# Side-chain preferences of a minibinder against a bacterial translation elongation factor-like protein

The surface covered by the binder was a stretch of β-strands and adjoining loops on a bacterial translation elongation factor-like protein. It combined phenylalanine, valine, alanine and leucine side chains with several charged and polar groups. The binder, a 75-residue miniprotein, met it through its third and fourth helices and a loop near the N-terminus.

Target sequence: MGWLSRFFRGKRGGEPSLGQDLGRVDDYFSKVGVIALRLEKPLAVGDKIRVKGHTTDFTQPVKSIQIDHEAVDRGRRGAAVGIKVKKKCRRGDHLFKVPE

Starting binder sequence: SEEELEPGEFSEEEAREMVELIKKMLPKMPEKDRKKLLKALKELEGNPKALVDWFMINFLGYFITVWFEFRRRRQ

Co-folded model of the target and the binder:
Amino acid sequence: MGWLSRFFRGKRGGEPSLGQDLGRVDDYFSKVGVIALRLEKPLAVGDKIRVKGHTTDFTQPVKSIQIDHEAVDRGRRGAAVGIKVKKKCRRGDHLFKVPE
Amino acid sequence: SEEELEPGEFSEEEAREMVELIKKMLPKMPEKDRKKLLKALKELEGNPKALVDWFMINFLGYFITVWFEFRRRRQ
């Protein structure tokens, strides 16, 4: 059974792109489990995100977004946001909005 | 070039700068939040790292704003 092309074929119907680029992590605050970044695209609570870098690769829903003094349901392009994450991240990690 | 940075931590000097920026938030905060912050500033006097940690935990949204301002000033 030699269908090796089937095992390595993520190309048909796969996701060769990582999703919509939301920007890079500016920093991670371990005491609160939050990444800080400036969004390059809109993001909403409930959206699915992937954090990817050299030591980082995980996917999660967006559970909370902090902008300025408030928790908000969405952030616009250009917003400086804090996002709660379930795993440690590093400055420079990429953030992607995963299609759902 | 091999200097290790601790994730989410501030040096003593960085924490002191952050505290000064946190204090500048006081006029912009609702009275309830202002009272809570003033109490923390008194209780944690002389311990800027502890105050920054406290502020991050208790006022995360304000902390993110202060942190981006801190970064801006160091450019």

Each variant was made from the best design so far, the incumbent, and compared with it. All structures and outcomes were computed by a predictive model, and none was tested experimentally.

## 1. Positions 7 and 38

The first variant put aspartate in place of the binder's Pro7, a loop residue resting against target Lys88, and glutamate in place of Leu38, which lay in helix 2 without a steady target contact.

Predicted affinity was higher, and both mutations were kept. Glu38 stayed out of the interface, whereas Asp7 formed a salt bridge with target Arg91 and a hydrogen bond to its backbone. These interactions probably outweighed any repulsion from the target's nearby Asp27.

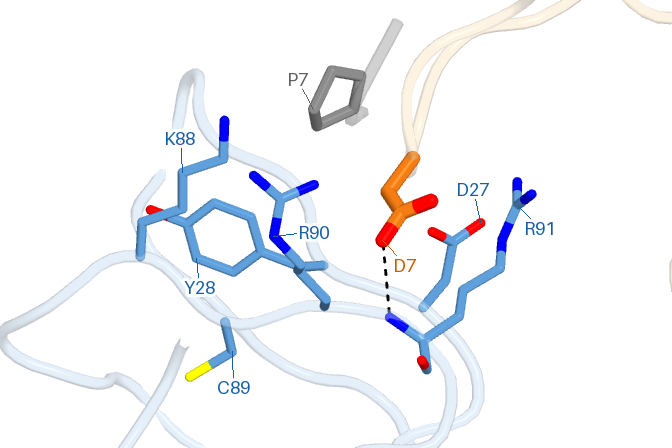
Aspartate in place of Pro7 near target Asp27, Lys88 and Arg91, with the old side chain gray, the new one orange and target residues blue. These views use one predicted model apiece and draw its polar contacts as dashes; a bond that most other predictions lack is treated as absent in the text.

## 2. Positions 53, 61 and 65

Tyrosine was placed at binder Asp53, which had formed a salt bridge with target Lys31. Arginines replaced Gly61, which grazed target Gln66, Asp68 and His69, and Thr65, which grazed Asp68.

The predicted effect was negative. Arg61 hydrogen-bonded to the backbone of target His69 and Arg65 paired with Asp68, but Tyr53 only packed against Lys31. The lost salt bridge or the added bulk could have been responsible.

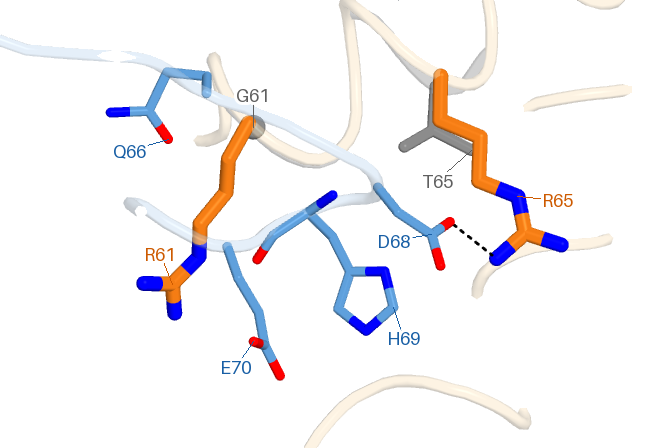
Arginines in place of Gly61 and Thr65, with target Gln66, Asp68 and His69.

## 3. Positions 7 and 60

Prolines were introduced in place of binder Asp7, the partner of target Arg91, and Leu60, which lay against target Val34.

Predicted affinity was far lower. Pro7 only brushed target Asp27 and Tyr28, and Pro60 had no lasting contact, although binder Ile57 now reached target Lys31. Besides removing contacts, proline may have disturbed helix 4, since it lacks a backbone amide hydrogen.

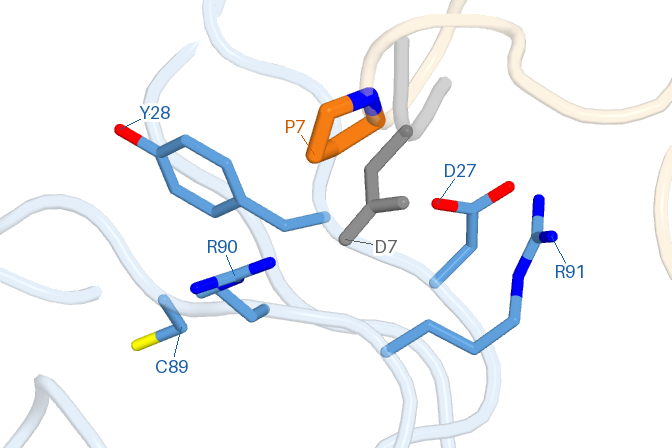
Proline in place of Asp7, with target Asp27, Tyr28 and Arg91.

## 4. Position 62

This variant carried phenylalanine in place of binder Tyr62, which leaned on target His69.

Predicted affinity was essentially unchanged, and tyrosine was retained. Phe62 made the same contact, suggesting that the hydroxyl group contributed little.

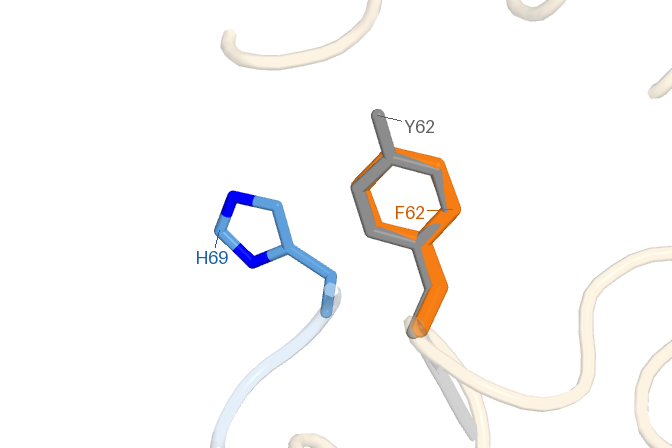
Phenylalanine in place of Tyr62, beside target His69.

## 5. Position 7

Proline in place of binder Asp7 was next tested alone, removing the side chain bonded to target Arg91.

The mutation had a negative predicted effect. Pro7 made only glancing contact with target Asp27, Tyr28 and Arg90, while binder Arg71 lay near the like charge of target Arg91. Because Glu38 was still present, this result supported aspartate as the source of the first variant's gain.

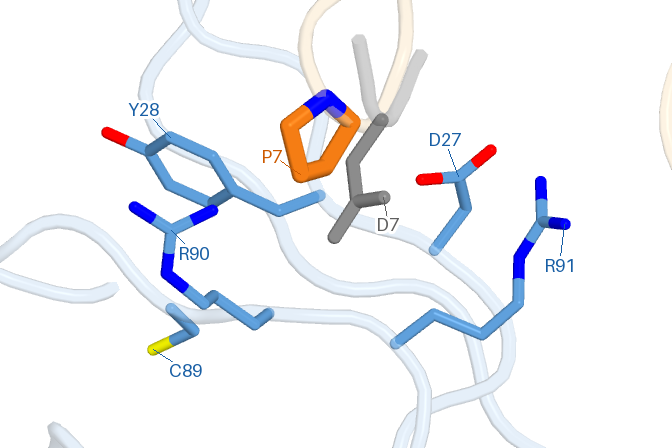
Proline in place of Asp7, with target Tyr28, Arg90 and Arg91.

## 6. Position 68

Asparagine was put in place of binder Phe68, whose ring projected from helix 4 onto target Ala36, Leu37 and Ala80.

Predicted affinity was lower. Asn68 kept only a marginal contact with Ala80, and its short, polar side chain was presumably a poor cover for this nonpolar patch.

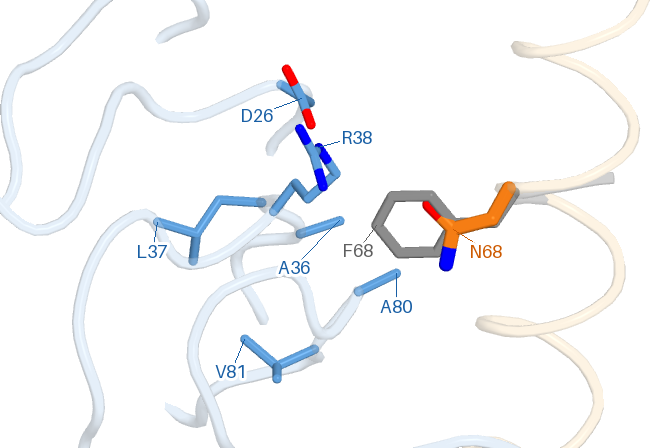
Asparagine in place of Phe68, with target Ala36, Leu37 and Ala80.

## 7. Position 63

The binder's Phe63, in helix 4, lay against target Phe29, and this variant had glutamine in its place.

The predicted effect was strongly negative, and the binder could no longer be positioned reliably on the target. No new contacts could be read, but the pairing of the two aromatic side chains seemed to anchor the interface.

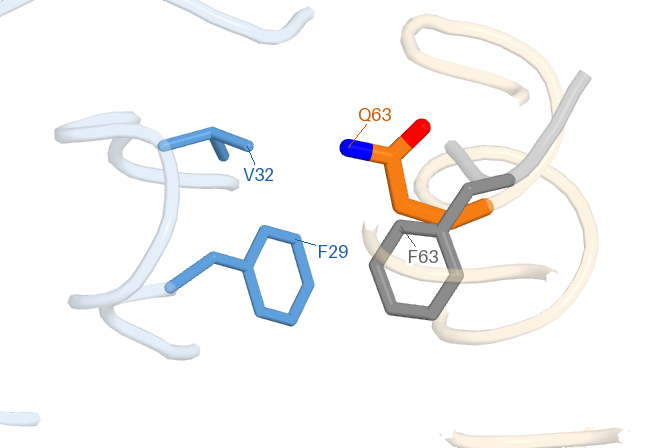
Glutamine in place of Phe63, with target Phe29 and Val32.

## 8. Position 67

Tyrosine was introduced in place of binder Trp67, which covered target Asp26, Asp27, Phe29 and Ala36.

With higher predicted affinity, this variant became the incumbent. Tyr67 still packed against the last three and added hydrogen bonds to target Asp27 and the backbone of Asp26. Tyrosine probably suited this boundary because it offered a ring to the nonpolar residues and a hydroxyl to the polar edge.

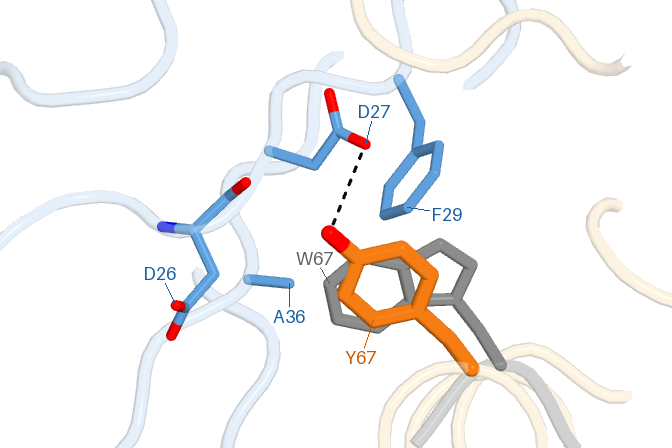
Tyrosine in place of Trp67, with target Asp26, Asp27, Phe29 and Ala36.

## 9. Position 68

The next mutation was isoleucine in place of binder Phe68, which now touched target Asp26 as well as Ala36, Leu37 and Ala80.

Predicted affinity was much lower. Ile68 reached Asp26 and Ala80 but lost Ala36 and Leu37. Hydrophobicity alone was apparently insufficient, as a short, branched side chain could not span the surface covered by a flat ring.

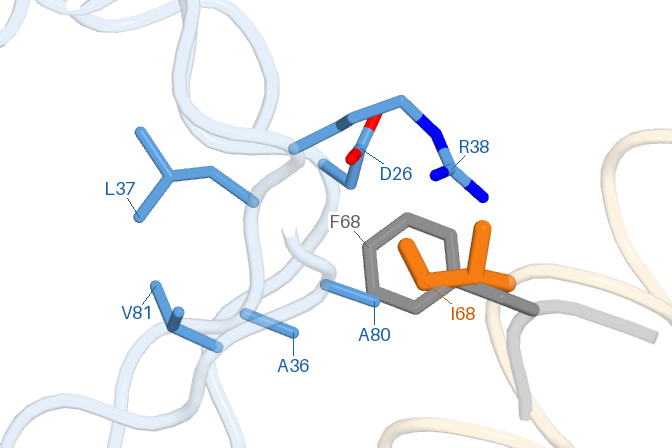
Isoleucine in place of Phe68, with target Asp26, Ala36, Leu37 and Ala80.

## 10. Positions 60 and 67

Valine in place of binder Leu60, then touching target Val34 and Gln66, was combined with tryptophan in place of Tyr67, the hydrogen-bond partner of target Asp26 and Asp27.

The predicted effect was neutral, so the incumbent stood. Val60 shifted to target Val32, and Trp67 packed without the hydrogen bonds. On target Phe29, binder Ile64 gained contact and Phe10 lost it. The repacking may have offset the loss of tyrosine, though valine was not tested alone.

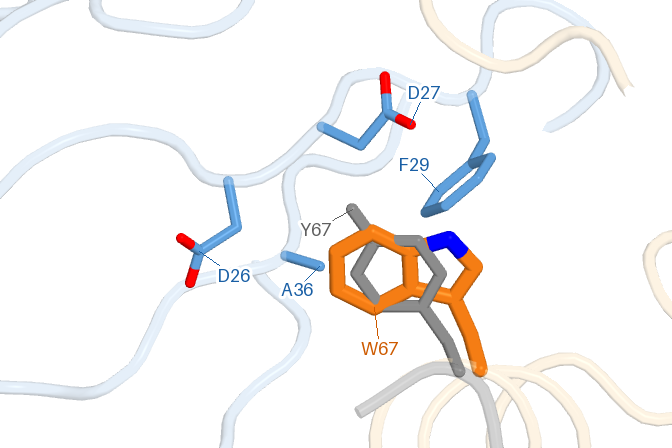
Tryptophan in place of Tyr67, with target Asp26, Asp27 and Phe29.

## 11. Positions 56, 62 and 68

The binder received phenylalanine in place of Met56, valine in place of Tyr62 and leucine in place of Phe68. On the target, the first of these had touched Phe29 and Val32, the second Asp68 and His69, and the third the patch around Ala36.

A large negative effect was predicted. Phe56 and Val62 kept their partners, while Leu68 lost target Ala36 and gained Arg38. Binder Ile64 and Arg71 found new contacts, but the loop lost hydrogen bonds from Asp7 and Gly8 and the packing of Phe10. Removal of the ring at position 68 was a plausible cause, although it was not isolated.

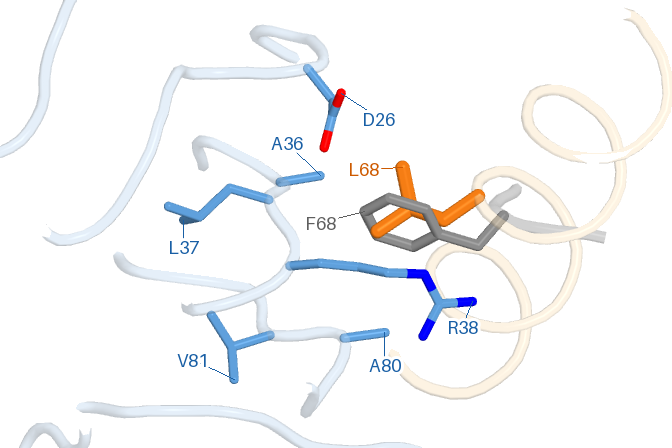
Leucine in place of Phe68, with target Ala36, Leu37, Arg38 and Ala80.

## 12. Position 7

Isoleucine was tried in place of binder Asp7, which lay against target Arg91 and hydrogen-bonded to its backbone.

This variant had far lower predicted affinity. Ile7 settled against target Tyr28 and Arg90 instead. Nonpolar packing apparently could not replace the polar attachment to Arg91, even with the like charge beside target Asp27 removed.

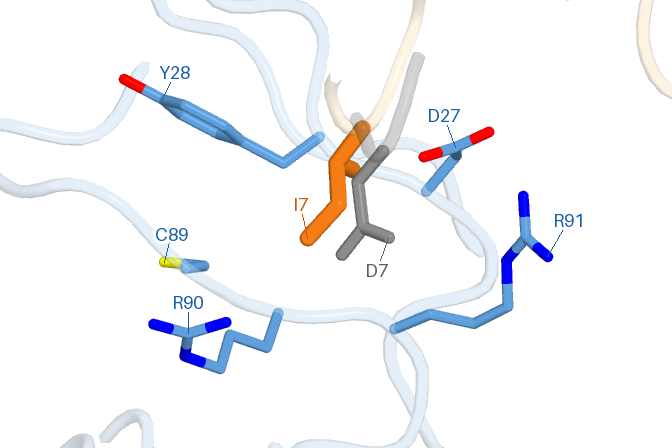
Isoleucine in place of Asp7, with target Tyr28, Arg90 and Arg91.

## 13. Positions 7 and 71

Tyrosine in place of binder Asp7 was paired with aspartate in place of Arg71. The old residues had hydrogen-bonded to the target backbone at Arg91 and Asp26, respectively.

The predicted effect was sharply negative. Tyr7 merely skimmed target Tyr28 and Ser30, and Asp71 had no steady partner. Binder Tyr67 also lost its bond to target Asp27, although Phe68 gained contact with target Arg38. Both mutations may have contributed, the new carboxylate being a poor match for the target's acidic edge.

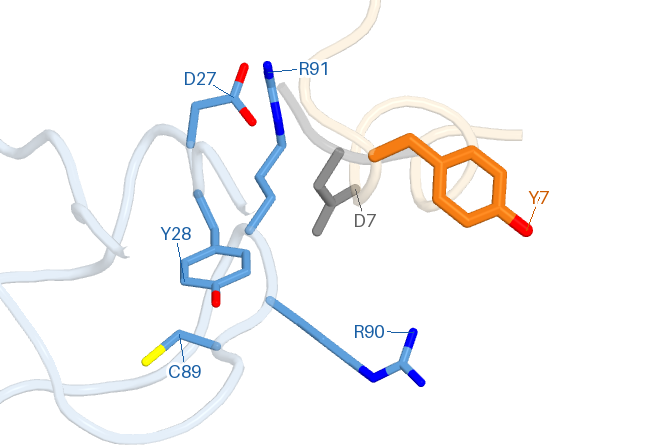
Tyrosine in place of Asp7, with target Asp27, Tyr28 and Arg91.

## 14. Positions 10 and 71

This variant had isoleucine in place of binder Phe10, a loop residue touching target Phe29, and lysine in place of Arg71, which bonded to the backbone of target Asp26.

Predicted affinity was lower. Neither new residue held a target contact, though binder Met56 and Tyr67 gained packing on target Lys31 and Asp26, respectively. Preserving hydrophobicity and charge seemed insufficient, but the two losses could not be separated.

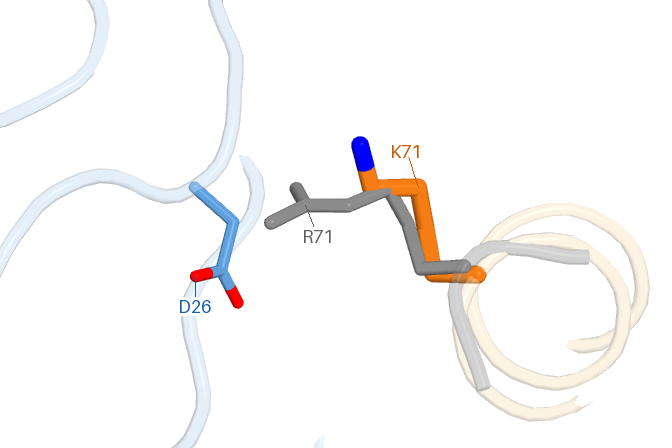
Lysine in place of Arg71, beside target Asp26.

## 15. Positions 4, 33 and 64

The mutations were asparagine in place of binder Glu4, alanine in place of Asp33 and leucine in place of Ile64. Only Ile64 had steady target contacts, with Ala80, Val81 and Gly82.

The predicted effect was positive, and all three were carried forward. Leu64 lay against target Val34 and Gln66, and binder Phe68 extended its contacts to target Val81. Leucine's different branching may have improved the fit of helix 4, although Asn4 and Ala33, still without steady contacts, could have helped indirectly.

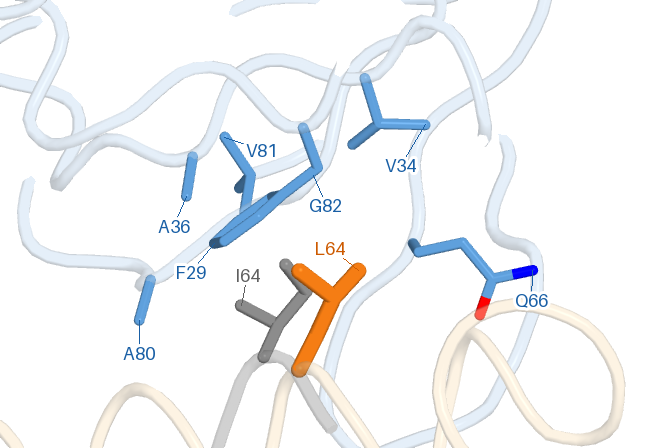
Leucine in place of Ile64, with target Val34, Gln66, Ala80 and Val81.

## 16. Positions 6, 53 and 67

Lysine was put in place of binder Glu6, which had no regular partner. Prolines replaced Asp53, paired with target Lys31, and Tyr67, which contacted target Asp27, Phe29 and Ala36.

Predicted affinity was far lower, and no dependable arrangement of the complex emerged. Prolines in helices 3 and 4 probably distorted the backbone while also removing interface side chains.

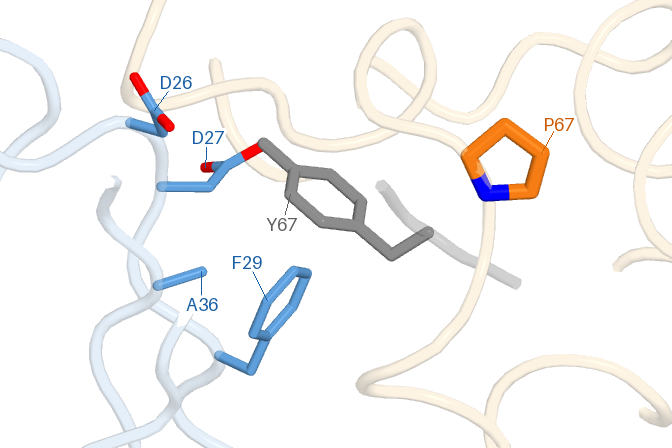
Proline in place of Tyr67, overlaid on the incumbent's pose, with target Asp27, Phe29 and Ala36.

## 17. Positions 62, 67 and 68

Leucine in place of binder Tyr62 accompanied alanine in place of Tyr67 and histidine in place of Phe68. On the target, Tyr62 had touched His69, Tyr67 the region around Asp27 and Phe29, and Phe68 the patch around Leu37 and Ala80.

Together they had a strongly negative predicted effect. Leu62 retained His69, but Ala67 kept only Phe29, and His68 kept only Ala80 while hydrogen-bonding to target Arg38. Binder Asp7 lost its salt bridge as Arg71 gained one with target Asp27. The new polar contacts apparently could not repay the lost aromatic packing.

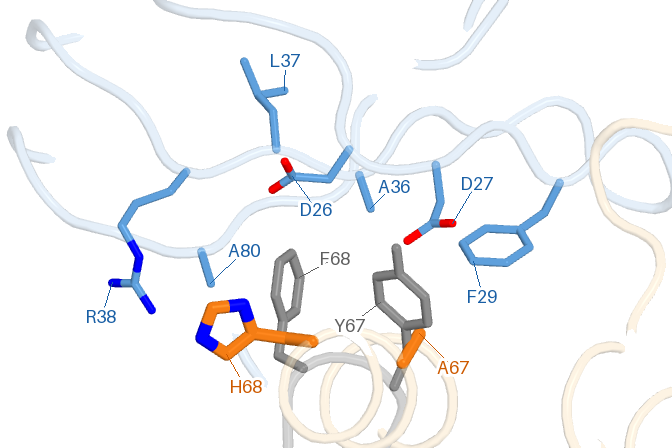
Histidine in place of Phe68 and alanine in place of Tyr67, with target Phe29, Ala36, Arg38 and Ala80.

## 18. Position 61

Arginine was tested alone in place of binder Gly61, which lightly contacted target Gln66 and His69.

Predicted affinity was lower, and glycine was retained. Arg61 packed against both target residues, so the contacts did not explain the decline. The same mutation may have contributed to the loss in variant 2.

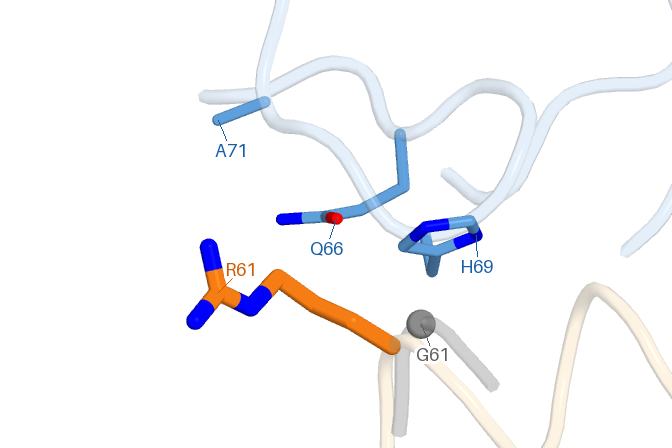
Arginine in place of Gly61, with target Gln66 and His69.

## What the predictions favored

The best design was variant 15, whose predicted affinity was far higher than that of the starting binder. It carried the new residues Asn4, Asp7, Ala33, Glu38, Leu64 and Tyr67.

Final binder sequence: SEENLEDGEFSEEEAREMVELIKKMLPKMPEKARKKLEKALKELEGNPKALVDWFMINFLGYFLTVYFEFRRRRQ

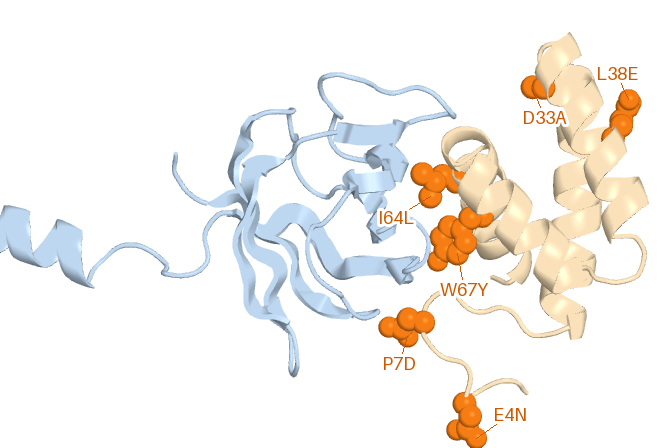
The final complex, with the target pale blue, the binder pale orange and side chains that differ from the start as orange spheres.

The predictions favored an aromatic face on the binder's fourth helix: Phe63 against target Phe29, Phe68 across target Ala36, Leu37, Ala80 and Val81, and Tyr67 with a hydrogen bond to target Asp27. Binder Phe10, Met56, Leu60 and Leu64 completed the nonpolar packing, while position 62 accepted tyrosine or phenylalanine.

Around this core, the best-supported polar preference was binder Asp7 facing target Arg91. Binder Asp53 against target Lys31 and binder Arg71 against the backbone of target Asp26 also appeared useful, although they were changed only in combinations. The predictions disfavored replacing Phe63 with a polar residue or Phe68 with a polar or aliphatic one, giving up Asp7, placing arginine at position 61, and introducing proline into the contacting helices.